# Fitting a helical minibinder to SdhE

A phenylalanine flanked by charged side chains marked the helical binding site on the FAD assembly factor SdhE from Alphaproteobacteria. The structures and binding effects described here were all computed, not measured.

Target sequence: MDVRRKKLLFQSEHCGIRENDFLLGRFAERRLSSLSDEQLDRYELLLKESDNDIYNWVTGRVPVPERHDHDVMAALISFAKEF

Starting binder, 94 residues: SFADELEALGIEVFKMLKPLHDAREEVKGNKGLHKEATDIIEELEEVLGDVMDIQKRLAANDGDDEVDDLKKEAKKLKKETKKLAKKVKKFLNQ

The binder's first helix lay across target F22, L23 and F83 and reached toward target R61, while its second helix ran past target R18. Each variant was compared with the baseline, the best design up to that point. All replacements were in the binder.

## 1. G10->Y and F14->K

Together, G10->Y and F14->K were predicted to diminish binding sharply, and no reliable complex emerged. Binder F14 had nestled among target E19, F22, L23 and F83, while G10 only grazed target F22. Lysine probably suited this greasy patch poorly, and tyrosine may have crowded it.

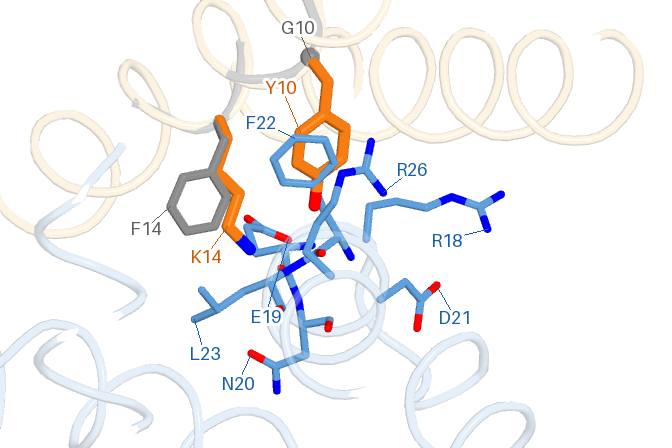
G10->Y and F14->K overlaid on the earlier pose near target E19, F22 and L23, with old side chains gray, new ones orange and target residues blue. Dashes in these pictures mark polar contacts in a single prediction; only those that persist from model to model count as bonds in the text.

## 2. I11->Y, D22->W and M52->N

Combining I11->Y, D22->W and M52->N was expected to diminish binding greatly, again without a trustworthy pose. In the baseline, I11 touched target F22 and F83, D22 formed a salt bridge with target R61, and M52 rested against target R18, D21 and F22. Any of these interactions could have suffered.

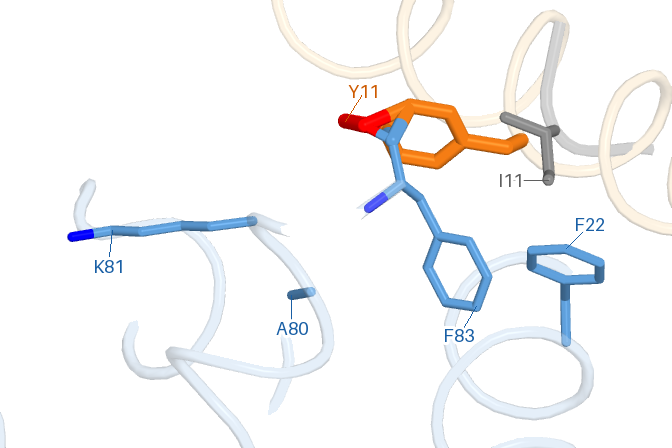
I11->Y beside target F22 and F83.

## 3. F14->K, H21->Q and D22->N

The variant with F14->K, H21->Q and D22->N was predicted to diminish binding severely and could not be placed with confidence. It gave up the aromatic ring at 14, the charge that paired with target R61, and a histidine hydrogen-bonded to target E19. Their separate costs remained unknown.

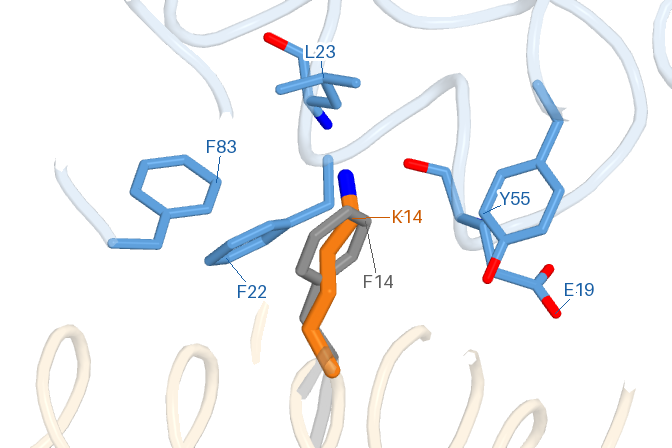
F14->K overlaid on the earlier pose, among target E19, F22, L23, Y55 and F83.

## 4. E45->R and E80->R

E45->R with E80->R was predicted to boost binding. Binder E45 had sat close to the like charge of target E19. Arginine formed a salt bridge there instead, kept the contact with target R18 and also reached target I17. Position 80, on the third helix, made no lasting target contact, so relief of the repulsion was the likelier cause. Both replacements entered the baseline.

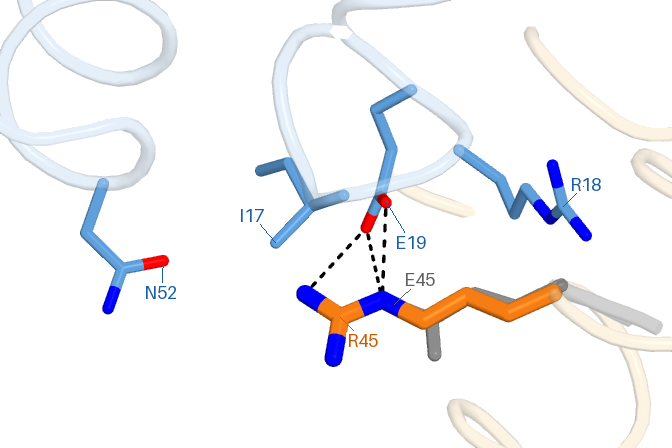
E45->R beside target I17, R18 and E19.

## 5. R45->Y and M52->Q

A steep loss of binding was predicted for R45->Y with M52->Q, and the binder's position became uncertain. Tyrosine could not supply a positive charge to target E19, and glutamine presumably covered target F22 less well than the nonpolar methionine.

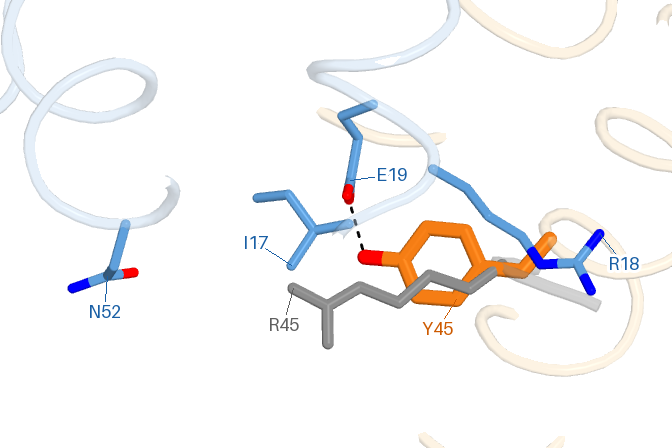
R45->Y beside target I17, R18 and E19.

## 6. K18->E and R45->G

The pair K18->E and R45->G was modelled to diminish binding. Binder K18 had lain against target T59 and R61, with a backbone hydrogen bond to target Y55; glutamate made only a backbone hydrogen bond to R61. Glycine lost the salt bridge to target E19 and may also have loosened the helix. Elsewhere, binder Q55 lost its hydrogen bond to target R26.

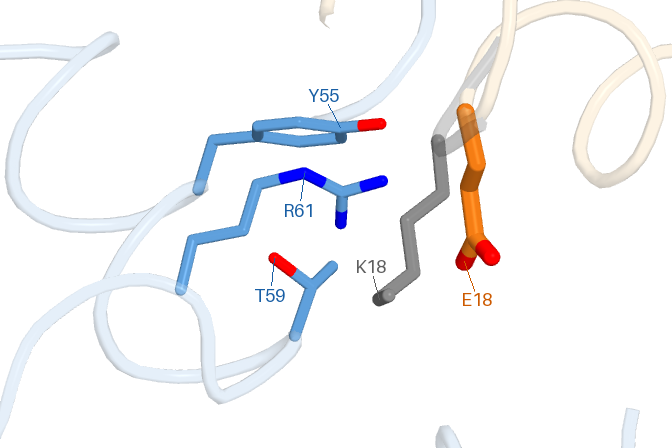
K18->E near target Y55, T59 and R61.

## 7. E46->D, E66->D and K78->A

E46->D, E66->D and K78->A left predicted binding essentially unchanged. None of these positions engaged the target steadily before or after, and the baseline stood.

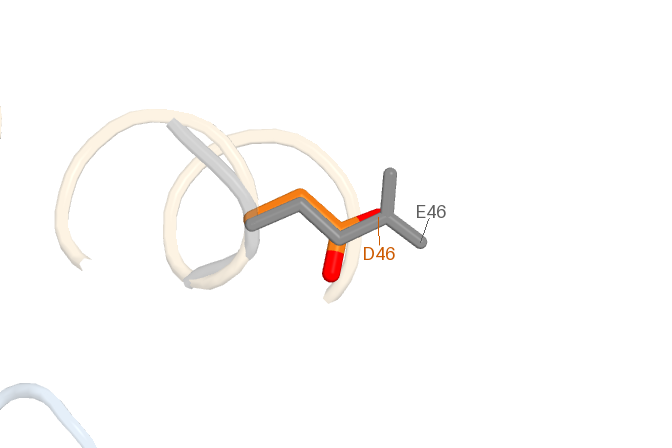
E46->D, with no target residue near enough to draw.

## 8. F14->S and Q55->R

F14->S plus Q55->R was predicted to diminish binding markedly. Serine merely brushed target F22, probably leaving a hollow where the ring had been. Arginine traded the hydrogen bond to target R26 for a salt bridge with target E29, while binder K18 and H21 lost their backbone hydrogen bonds to the target.

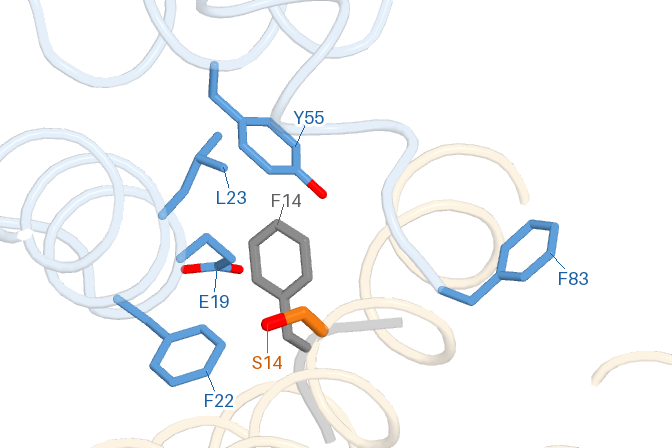
F14->S among target E19, F22, L23, Y55 and F83.

## 9. D22->L and M52->K

With D22->L and M52->K, binding was expected to diminish greatly. Leucine still touched target R61 but could not pair with its charge, although binder E25 took up that role. Lysine left methionine's seat on target R18, D21 and F22 and hydrogen-bonded to the backbone of target E13. The new polar contacts apparently did not repay the losses.

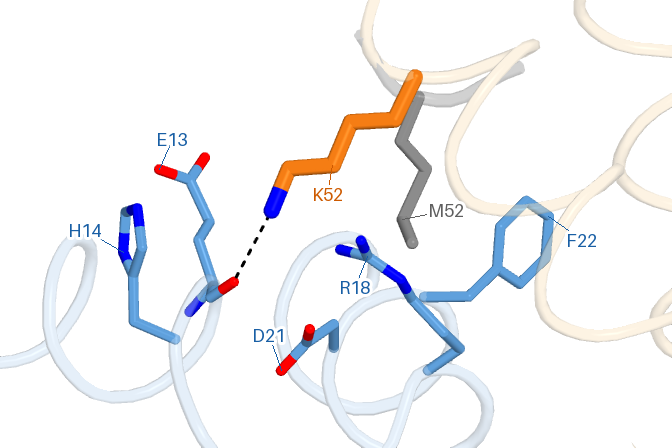
M52->K near target E13, R18, D21 and F22.

## 10. G10->F and D22->E

G10->F alongside D22->E was predicted to diminish binding drastically, leaving no dependable pose. Glutamate preserved the charge facing target R61, so suspicion fell mainly on the bulky ring near target F22. This echoed the tyrosine variant, though neither ring was tested alone.

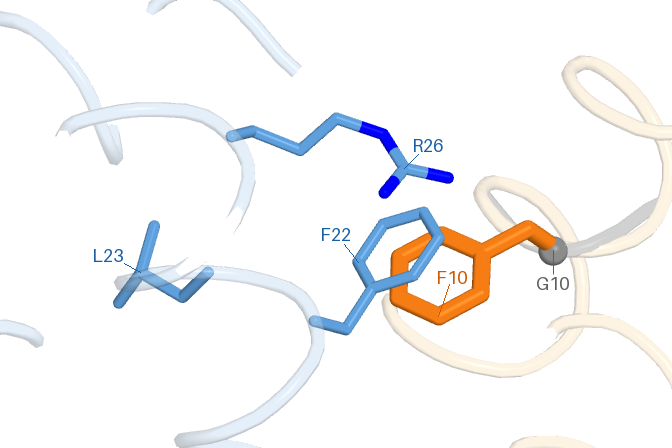
G10->F overlaid on the earlier pose near target F22, L23 and R26.

## 11. I11->A and H21->A

The replacements I11->A and H21->A were computed to diminish binding. Binder A11 scarcely reached target F22 and F83, and A21 lost the hydrogen bond to target E19 and the contact with target Y55. A new hydrogen bond from binder K56 to target H14 seemed insufficient to compensate.

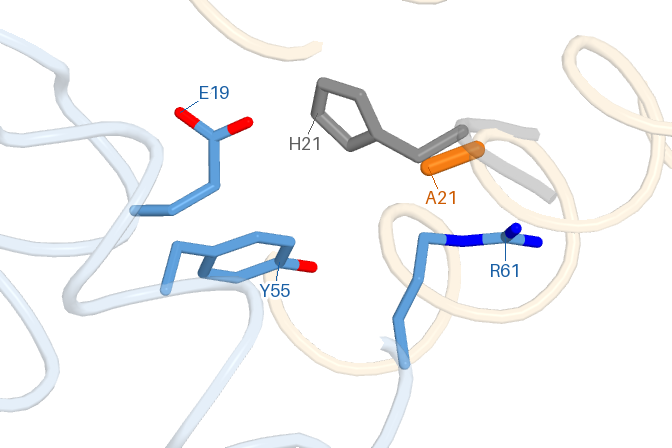
H21->A near target E19, Y55 and R61.

## 12. G10->A, R24->Q and E25->D

Together, G10->A, R24->Q and E25->D were predicted to boost binding. Alanine's methyl group settled against target F22, plausibly filling a small gap while steadying the helix. Binder D25 formed a salt bridge with target R61, which E25 had hardly reached, and position 24 stayed clear of the target. The credit could not be divided, and all three joined the baseline.

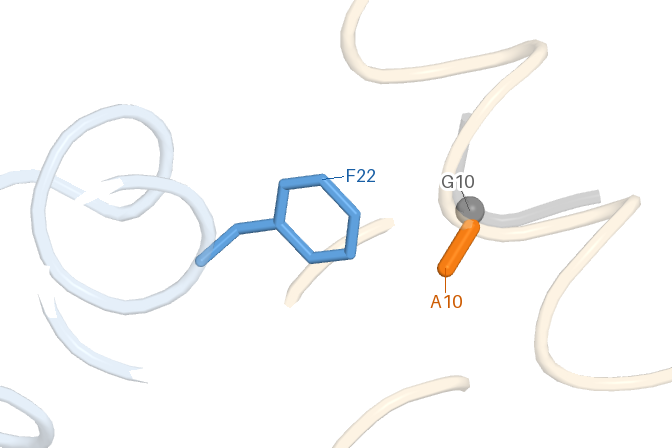
G10->A beside target F22.

## 13. L17->H and H21->A

L17->H with H21->A made little difference to predicted binding and was not kept. Binder H17 lay against target E19 as leucine had. Binder A21 lost the hydrogen bond to E19 but kept a backbone bond to target R61. Unless H17 compensated, this suggested that I11->A had been the costlier replacement in variant 11.

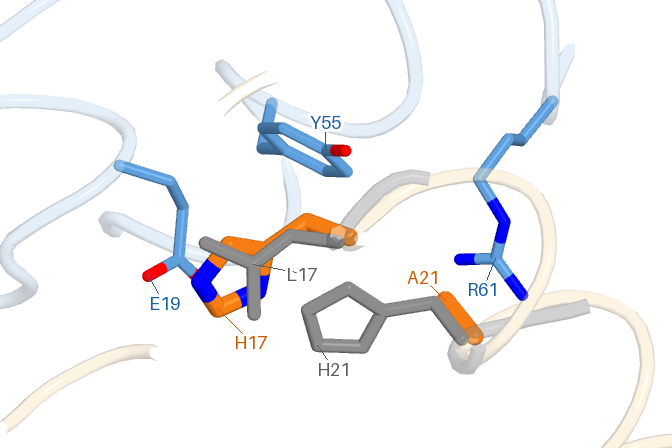
L17->H and H21->A near target E19, Y55 and R61.

## 14. H21->A, R45->E and M52->Q

The combination of H21->A, R45->E and M52->Q was predicted to diminish binding strongly. Glutamate restored the like-charge encounter with target E19, and glutamine retained target F22 but lost R18 and D21. Since H21->A had been tolerated in variant 13, these two were the likelier causes.

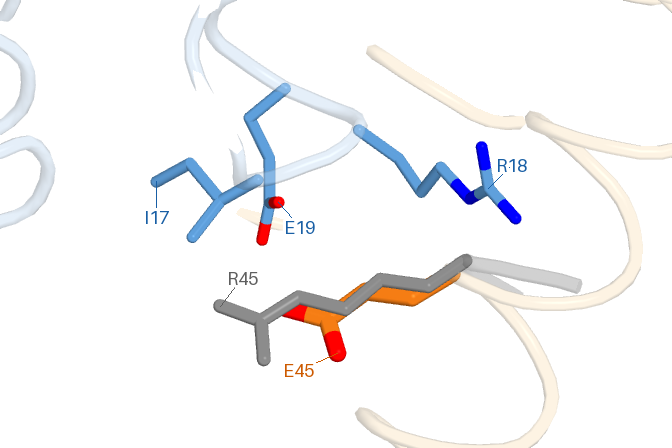
R45->E beside target I17, R18 and E19.

## 15. I11->N and F14->Y

Binding was expected to diminish with I11->N and F14->Y. Tyrosine kept all of phenylalanine's neighbours, whereas asparagine made only glancing contact with target F22 and F83. That pointed to position 11, although a cost from burying the tyrosine hydroxyl could not be excluded.

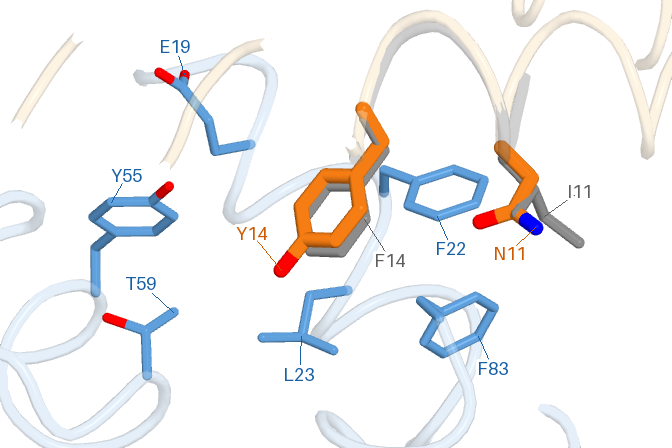
I11->N and F14->Y near target E19, F22, L23 and F83.

## 16. I11->V and E42->D

I11->V and E42->D had no appreciable effect on predicted binding and were not carried forward. Valine lost target F22 but still leaned on target F83, which apparently sufficed. Position 42 had no persistent target contact in either form.

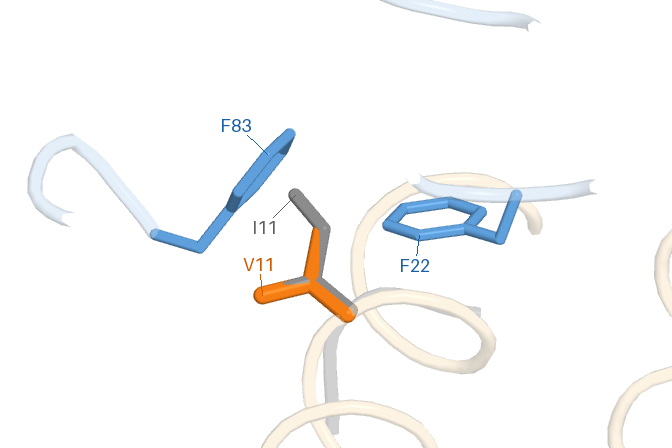
I11->V beside target F22 and F83.

## The final design

Variant 12 was the best overall, with a confidently modelled interface and stronger predicted binding than the start. It carried G10->A, R24->Q, E25->D, E45->R and E80->R.

Final sequence: SFADELEALAIEVFKMLKPLHDAQDEVKGNKGLHKEATDIIEELREVLGDVMDIQKRLAANDGDDEVDDLKKEAKKLKKRTKKLAKKVKKFLNQ

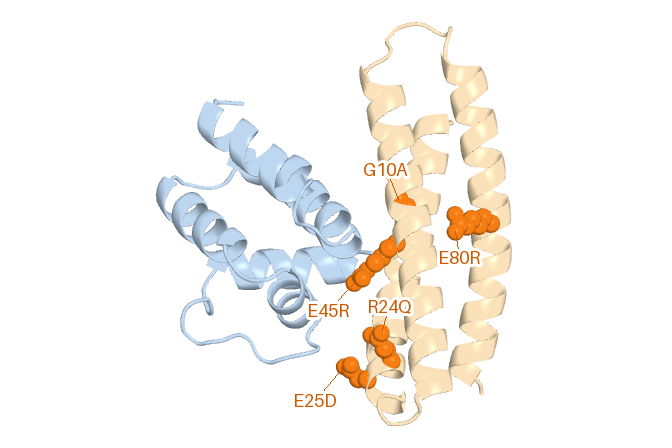
The final complex, with the target pale blue, the binder pale orange and side chains that differ from the start as orange spheres.

## What SdhE wants from a binder

The predictions favored nonpolar cover over target F22, L23 and F83: a small alanine at binder position 10, isoleucine or valine at 11, phenylalanine at 14 and methionine at 52. Binder L48 also contributed contact but was never varied.

Around that core, they favored complementary charges, with binder R45 facing target E19 and aspartates at 22 and 25 facing target R61. The final model also retained binder E7 paired with target R26 and R30, K18 against target T59 and R61, and Q55 bonded to target R26. Binder positions 17 and 21 appeared more forgiving.

Because replacements always came in groups, the cautions were inferences. The predictions argued against large rings at 10, alanine or polar residues at 11, lysine or serine at 14, polar residues at 52, and an acid at 45.